Researcher: The target is a DUF424 domain-containing protein, or possibly one domain of it, and the binder is a 65-residue minibinder.

Target sequence: MAALVNGTTKTLSGSDPMPELLLNERDTAKGRLVSVCDADVLGEEFERGEVSLSIDPAFYDGPTADPQAVLDSLVRCDVANLVGNRAVGLAVEQGLVREESVLEFDGTRHAQLLRM

Starting binder: PPKITIPIGDFVDDDGPPYQKIEIDLNSKNKDLKILVLKKYYKYVFNKKLKKKIEKIIKLLEKRR

The predicted pose of the binder on its target:
């Protein structure tokens, strides 16, 4: 029952694996900073050999946003951090991030976007 | 074991927003992955002091090849 409390269990698909996107936007003294995170990786830690990536909720937690809202935010930012296969894939598909800039970890991907 | 933390999106003030970080265990034997990751991310580091530190680490790792 509580699982339905998420209210996200719409009958639309039992096999739709796409997580929600979390969008965090900050205006800083150095510019506009955006973070985008797949909801299912928030708070997790991933590794690739001797390298680890921690998905800090203090940095990434934020309201859900649809893909268009995420893309609109990314084109207006000075710096963005993206983590998760959906978040990174969206930016790569739209040409905002080059695939060679993506770092793959065991279970997720990370990329950074710099518009300055 | 010695680690380096690379702050990504380094808009850091004392009470500034948190940032994404990548940790690298420098004590491991496999240098190629460390070099790859350091080279991939150091260009997105705006803090000049940290950027120079990362460049020195890259050079040190490459010397031991």

Where is the site?

Modeller: Binder strand 2 pairs with the target's backbone at E50 and S52. Binder helix 1 lies against target V51, L103 and L114, while binder loops reach target K30, F59 and Y60. Every structure and binding effect here is computed, with nothing measured.

Researcher: We compare each mutant with the parent, the best design so far, and edits always name binder residues. What do P18→I, I22→L and I24→N do?

Modeller: The mutant is predicted to bind more weakly, so the parent stays. Binder P18 rests on target A58 and F59, I22 on target L53, and I24 on target V51. The mutant has no reliable pose. A polar asparagine may suit valine poorly, but the edits cannot be separated.

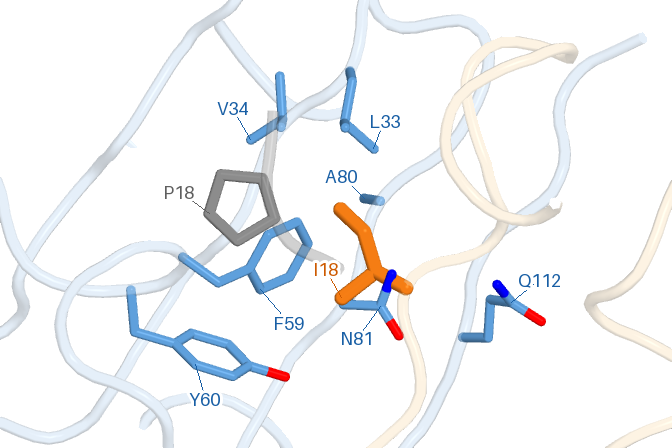
P18→I laid onto the parent's pose near target F59 and Y60, with the old side chain gray, the new one orange and target residues blue. The close-ups each come from a single predicted structure, whose polar contacts are dashed; the discussion ignores those that don't recur across predictions.

Researcher: What about F11→L with S28→D?

Modeller: That is a predicted gain, and it becomes the parent. The smaller leucine keeps the phenylalanine's contacts with target K30, G31 and V79, leaves target L33, and hydrogen-bonds through its backbone to target T28. Binder position 28 lets go of target E50, perhaps because the two acids repel. Neither edit can be credited alone.

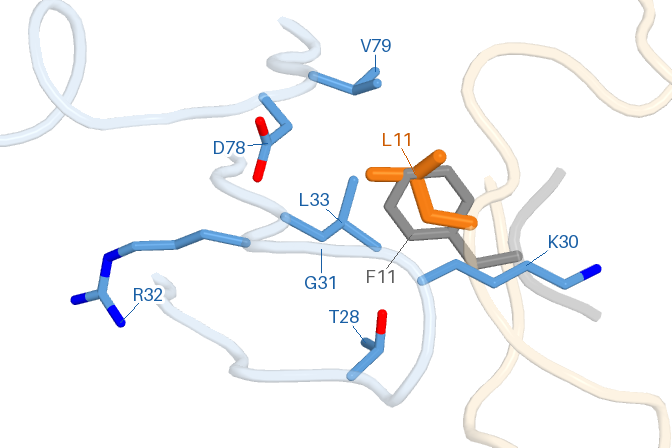
F11→L beside target T28, K30, G31 and V79.

Researcher: And E23→T, K31→L and Y44→F?

Modeller: They are predicted to be helpful together and are carried forward. Binder T23 keeps the backbone pairing with target S52, and position 31 has no lasting contact before or after. Binder F44 lies on target Q112 and L114 as the tyrosine does; shedding a hydroxyl may suit the leucine. Elsewhere, binder I8 gains a backbone hydrogen bond to target N81.

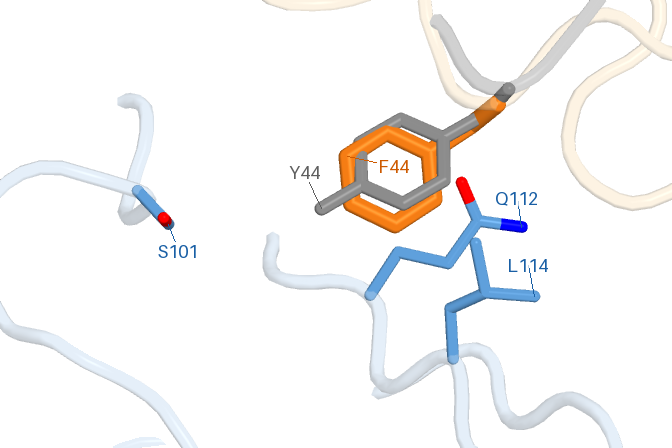
Y44→F near target S101, Q112 and L114.

Researcher: How do I8→H, Q20→L, N30→G and F44→Y fare?

Modeller: They give a large predicted loss and are dropped. In the parent, binder I8 touches target N81 and Q112, Q20 hydrogen-bonds to target Y60 and the S54 backbone, and N30 to target E50. Leucine and glycine cannot make those side-chain bonds, which may contribute, but the mutant's placement is too uncertain to tell.

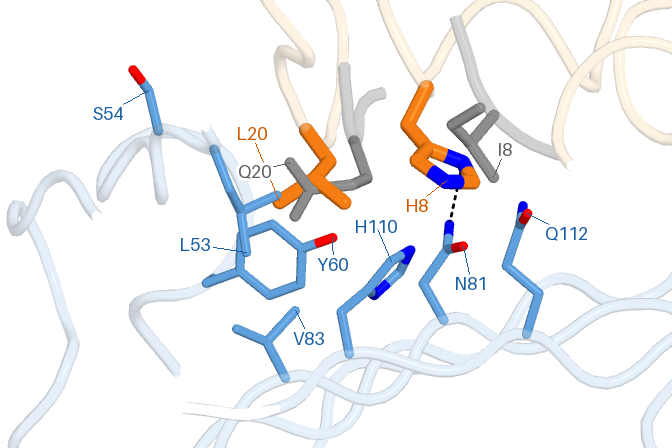
Q20→L and I8→H near target S54, Y60, N81 and Q112.

Researcher: What does L11→E do alone?

Modeller: It is predicted to be harmful, so leucine stays. Binder L11 touches target K30, G31, V79 and M116, whereas glutamate holds only K30. Losing that nonpolar packing probably costs more, in this parent, than a nearby lysine repays.

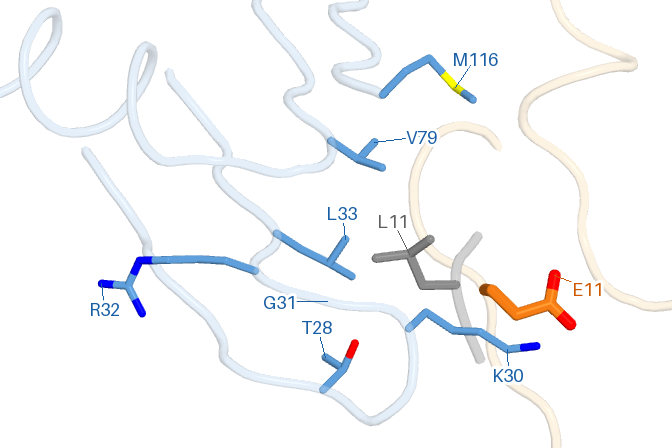
L11→E near target K30, G31, V79 and M116.

Researcher: What happens with P2→E and K40→Q?

Modeller: This mutant is predicted to bind much more weakly and is set aside. Binder P2 has no persistent contact, while K40 hydrogen-bonds to the backbone of target E100 and leans on target L103. No dependable pose emerges, so the contacts cannot say which edit matters.

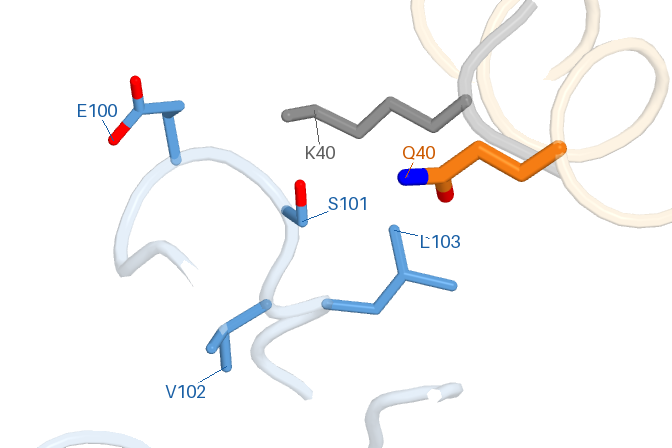
K40→Q near target E100, S101 and L103.

Researcher: Next come N30→L, F44→Y and F46→M.

Modeller: These are predicted to be strongly deleterious, and the parent stands. Binder position 30 trades its hydrogen bond with target E50 for packing on G49 and E50. Binder Y44 stays on target Q112 and L114, but M46 gives up the ring's contacts with target V79 and L114 and only grazes M116. Either loss could contribute.

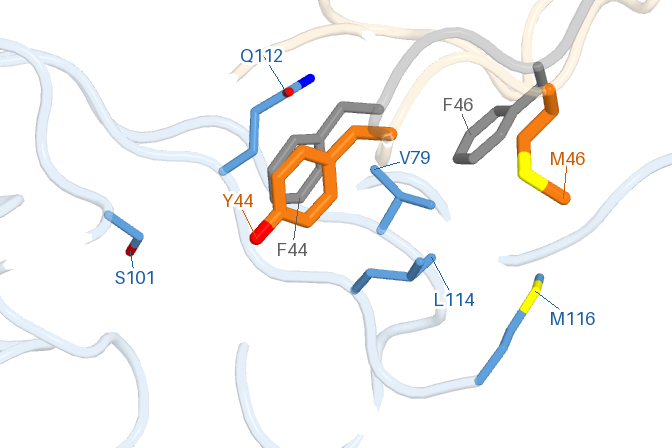
F44→Y and F46→M near target V79, Q112, L114 and M116.

Researcher: And L33→S with F46→Y?

Modeller: A large predicted loss results, so neither is kept. Binder L33 lies against target R48, and F46 against target V79 and L114. Serine offers less surface, and tyrosine brings a hydroxyl to a greasy patch. Both explanations are tentative, since the mutant finds no convincing pose.

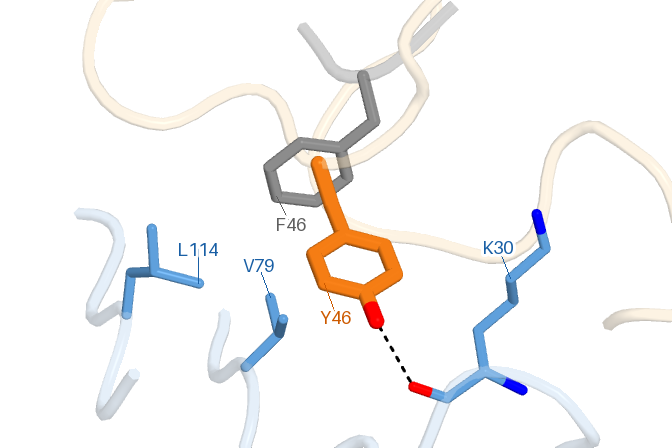
F46→Y near target K30, V79 and L114.

Researcher: What if L11→E comes with D25→L?

Modeller: The pair is predicted to bind more weakly and is discarded. Binder E11 again retains only target K30. Binder L25 pairs with and packs against target E50, just as the aspartate does. Since L11→E alone is a predicted loss in this parent, it could account for the result.

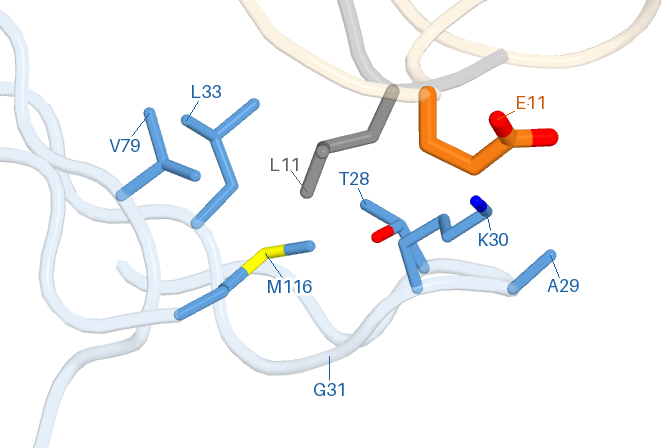
L11→E beside target K30, G31, V79 and M116.

Researcher: How about L11→D, N27→I and N30→D?

Modeller: They are predicted to be very harmful, leaving the parent unchanged. Binder D11 loses the leucine's whole patch, and position 27 only brushes target E50 either way. Binder D30 replaces a hydrogen bond to E50 with a nearby negative charge, which is probably repulsive.

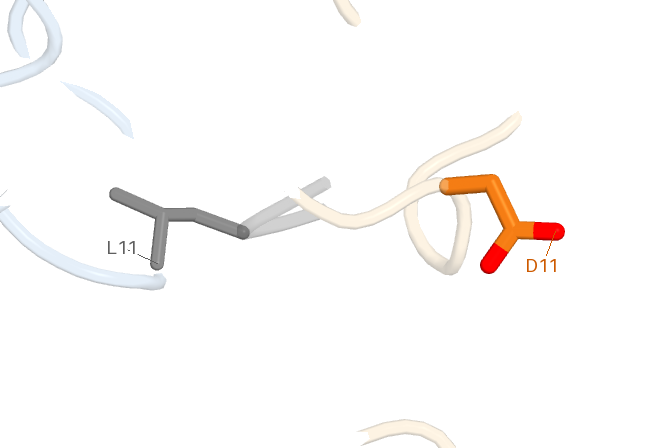
L11→D with the old binder laid onto the new pose, and no target residue close enough to draw.

Researcher: What of L11→W, L36→E and F44→L?

Modeller: The predicted loss is large, and they go no further. Binder W11 touches target T28, K30 and L33 but leaves G31, V79 and M116. Binder position 36 still just skims target R48, and L44 keeps target Q112 and L114. The bulky tryptophan may displace its loop, as binder I8 also loses its bond to target N81.

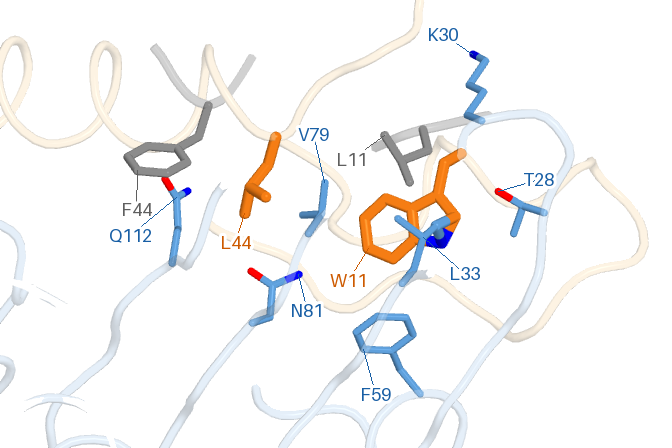
L11→W and F44→L near target T28, K30, L33 and Q112.

Researcher: What does N27→S do by itself?

Modeller: It is predicted to be beneficial, giving a new parent. Both side chains make only glancing contact with target E50, so the direct contacts do not explain it. Elsewhere, binder K34 settles against E50, and binder P18 shifts from target F59 to D56.

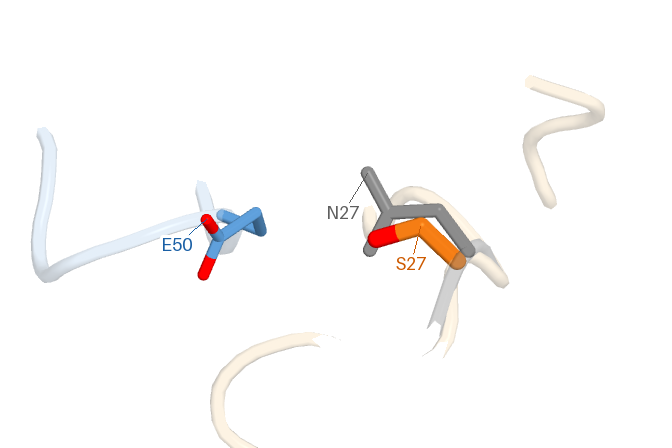
N27→S beside target E50.

Researcher: And L11→R, P17→S, N30→F and L33→I?

Modeller: That mutant is predicted to bind far more weakly and is dropped. Binder R11 leaves target G31 and V79 for R26, where like charges may repel. Binder S17 loses the proline's faint contacts, F30 packs on target G49 and E50 without the asparagine's hydrogen bond, and I33 stays on target R48.

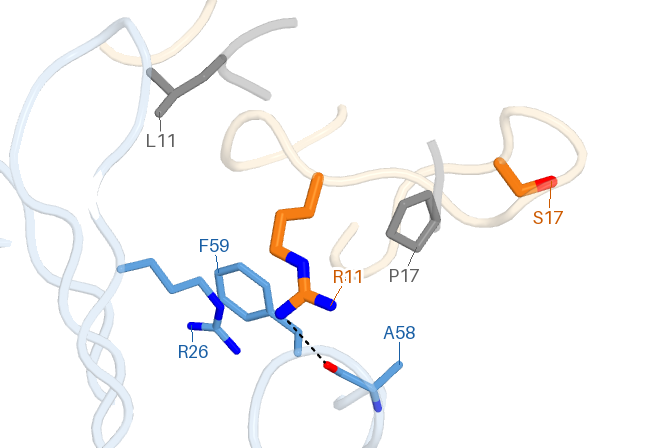
L11→R and P17→S near target R26, A58 and F59, with the old binder laid onto the new pose.

Researcher: What follows from Q20→M, T23→S, D25→E and K40→A?

Modeller: The set is predicted to be deleterious, so the parent remains. Binder M20 packs on target L53, I55, V83 and H110 but forfeits the hydrogen bonds to S54 and Y60. Binder A40 loses the bond to target E100 and hardly reaches L103. Binder S23 and E25 preserve the strand pairing, so suspicion falls on positions 20 and 40.

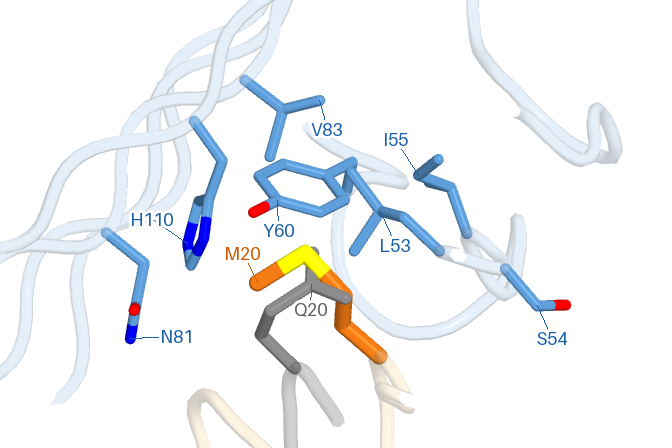
Q20→M among target L53, S54, I55, Y60, V83 and H110.

Researcher: How do L11→I, P17→I, L33→Y and F44→Y turn out?

Modeller: They are predicted to be strongly harmful and are not kept. Binder I11 trades target G31 for L33, and I17 makes only faint contacts. Binder Y33 extends from target R48 to G49 and V51, while Y44 shifts from target Q112 to S101. Every mutant restoring Y44 so far is a large predicted loss, although that edit never comes alone.

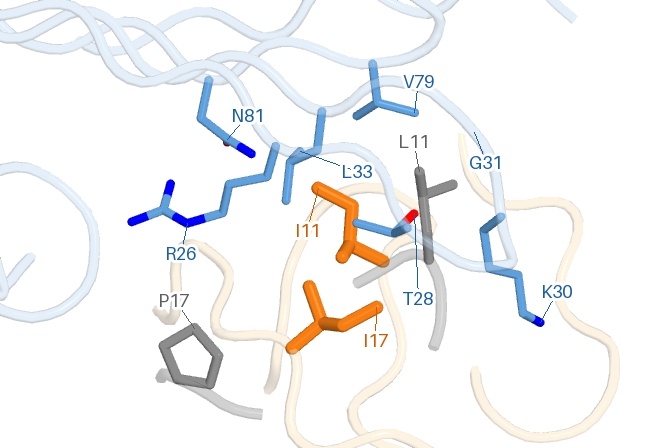
L11→I and P17→I near target R26, T28, L33 and V79.

Researcher: What about D25→L with L33→W?

Modeller: This mutant is predicted to bind more tightly and becomes the parent. Binder L33 touches only target R48; tryptophan spreads over R48, G49, V51 and L103 and hydrogen-bonds to the R48 backbone. Binder L25 keeps the strand pairing while removing a negative charge beside target E50, which now forms a salt bridge with binder K34. Fuller packing and less repulsion could both help.

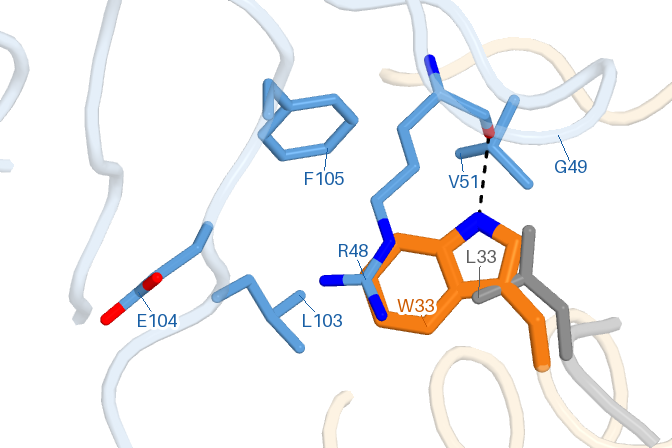
L33→W among target R48, G49, V51 and L103.

Researcher: And L11→E, P17→S, K40→Q and Y41→Q?

Modeller: Together they are a predicted gain and are carried forward. Binder E11 touches target T28 and L33, leaving K30, G31 and V79, and S17 makes no lasting contact. Binder Q40 gives up the bond to target E100 but packs on S101 and L103. Binder Q41 hydrogen-bonds to target Q112, replacing the tyrosine's contacts with L103 and H110. Binder K21 also pairs with target S54. All these edits except Y41→Q appear in earlier predicted losses, so context probably matters, but none is isolated here.

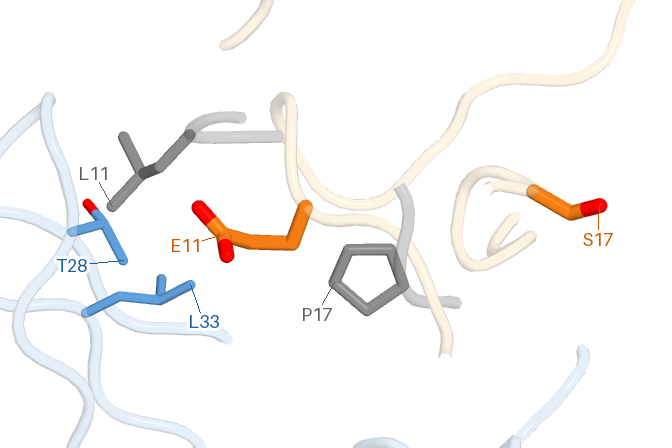
L11→E and P17→S with target T28 and L33, the old binder laid onto the new pose.

Researcher: Which design is best overall?

Modeller: That last mutant, which is predicted to bind much more tightly than the start and has a confidently modelled interface.

Final binder: PPKITIPIGDEVDDDGSPYQKITILLSDKNLDWKILVLKQQYKFVFNKKLKKKIEKIIKLLEKRR

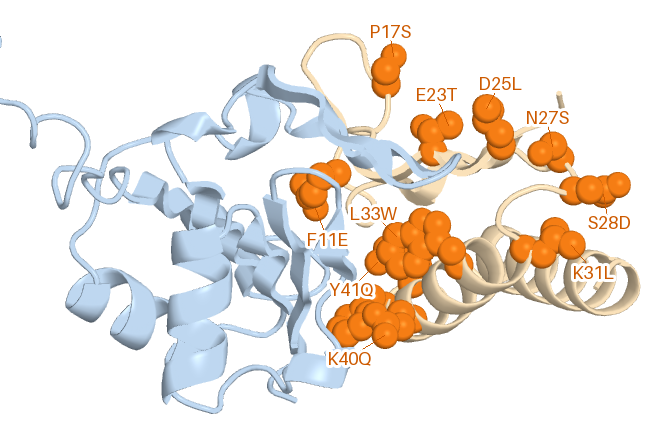
The whole final complex, with the target pale blue, the binder pale orange and side chains that differ from the start as orange spheres.

Researcher: What does this target want from a binder?

Modeller: The predictions favor a strand whose backbone, at binder positions 21, 23 and 25, pairs with target S54, S52 and E50. Beside it they favor nonpolar cover for target V51 and L103 from binder I24, W33 and V37, with the tryptophan also bonding to the target R48 backbone. Binder F44 suits target L114, and glutamines at binder 40 and 41 fit near target S101 and Q112.

Around target E50, they favor hydrogen-bond donors and positive charge, as in binder S27, N30 and K34, with an uncharged residue at 25. At the other end, binder I8 and Y19 cover target F59, and binder D10 forms a salt bridge with target K30. Binder position 11 depends on context: leucine is favored in earlier parents, and glutamate succeeds only alongside other edits.

The predictions discourage adding acids beside target E50, restoring binder Y44, and replacing binder Q20, N30 or F46, though all these warnings rest on mutants with several edits.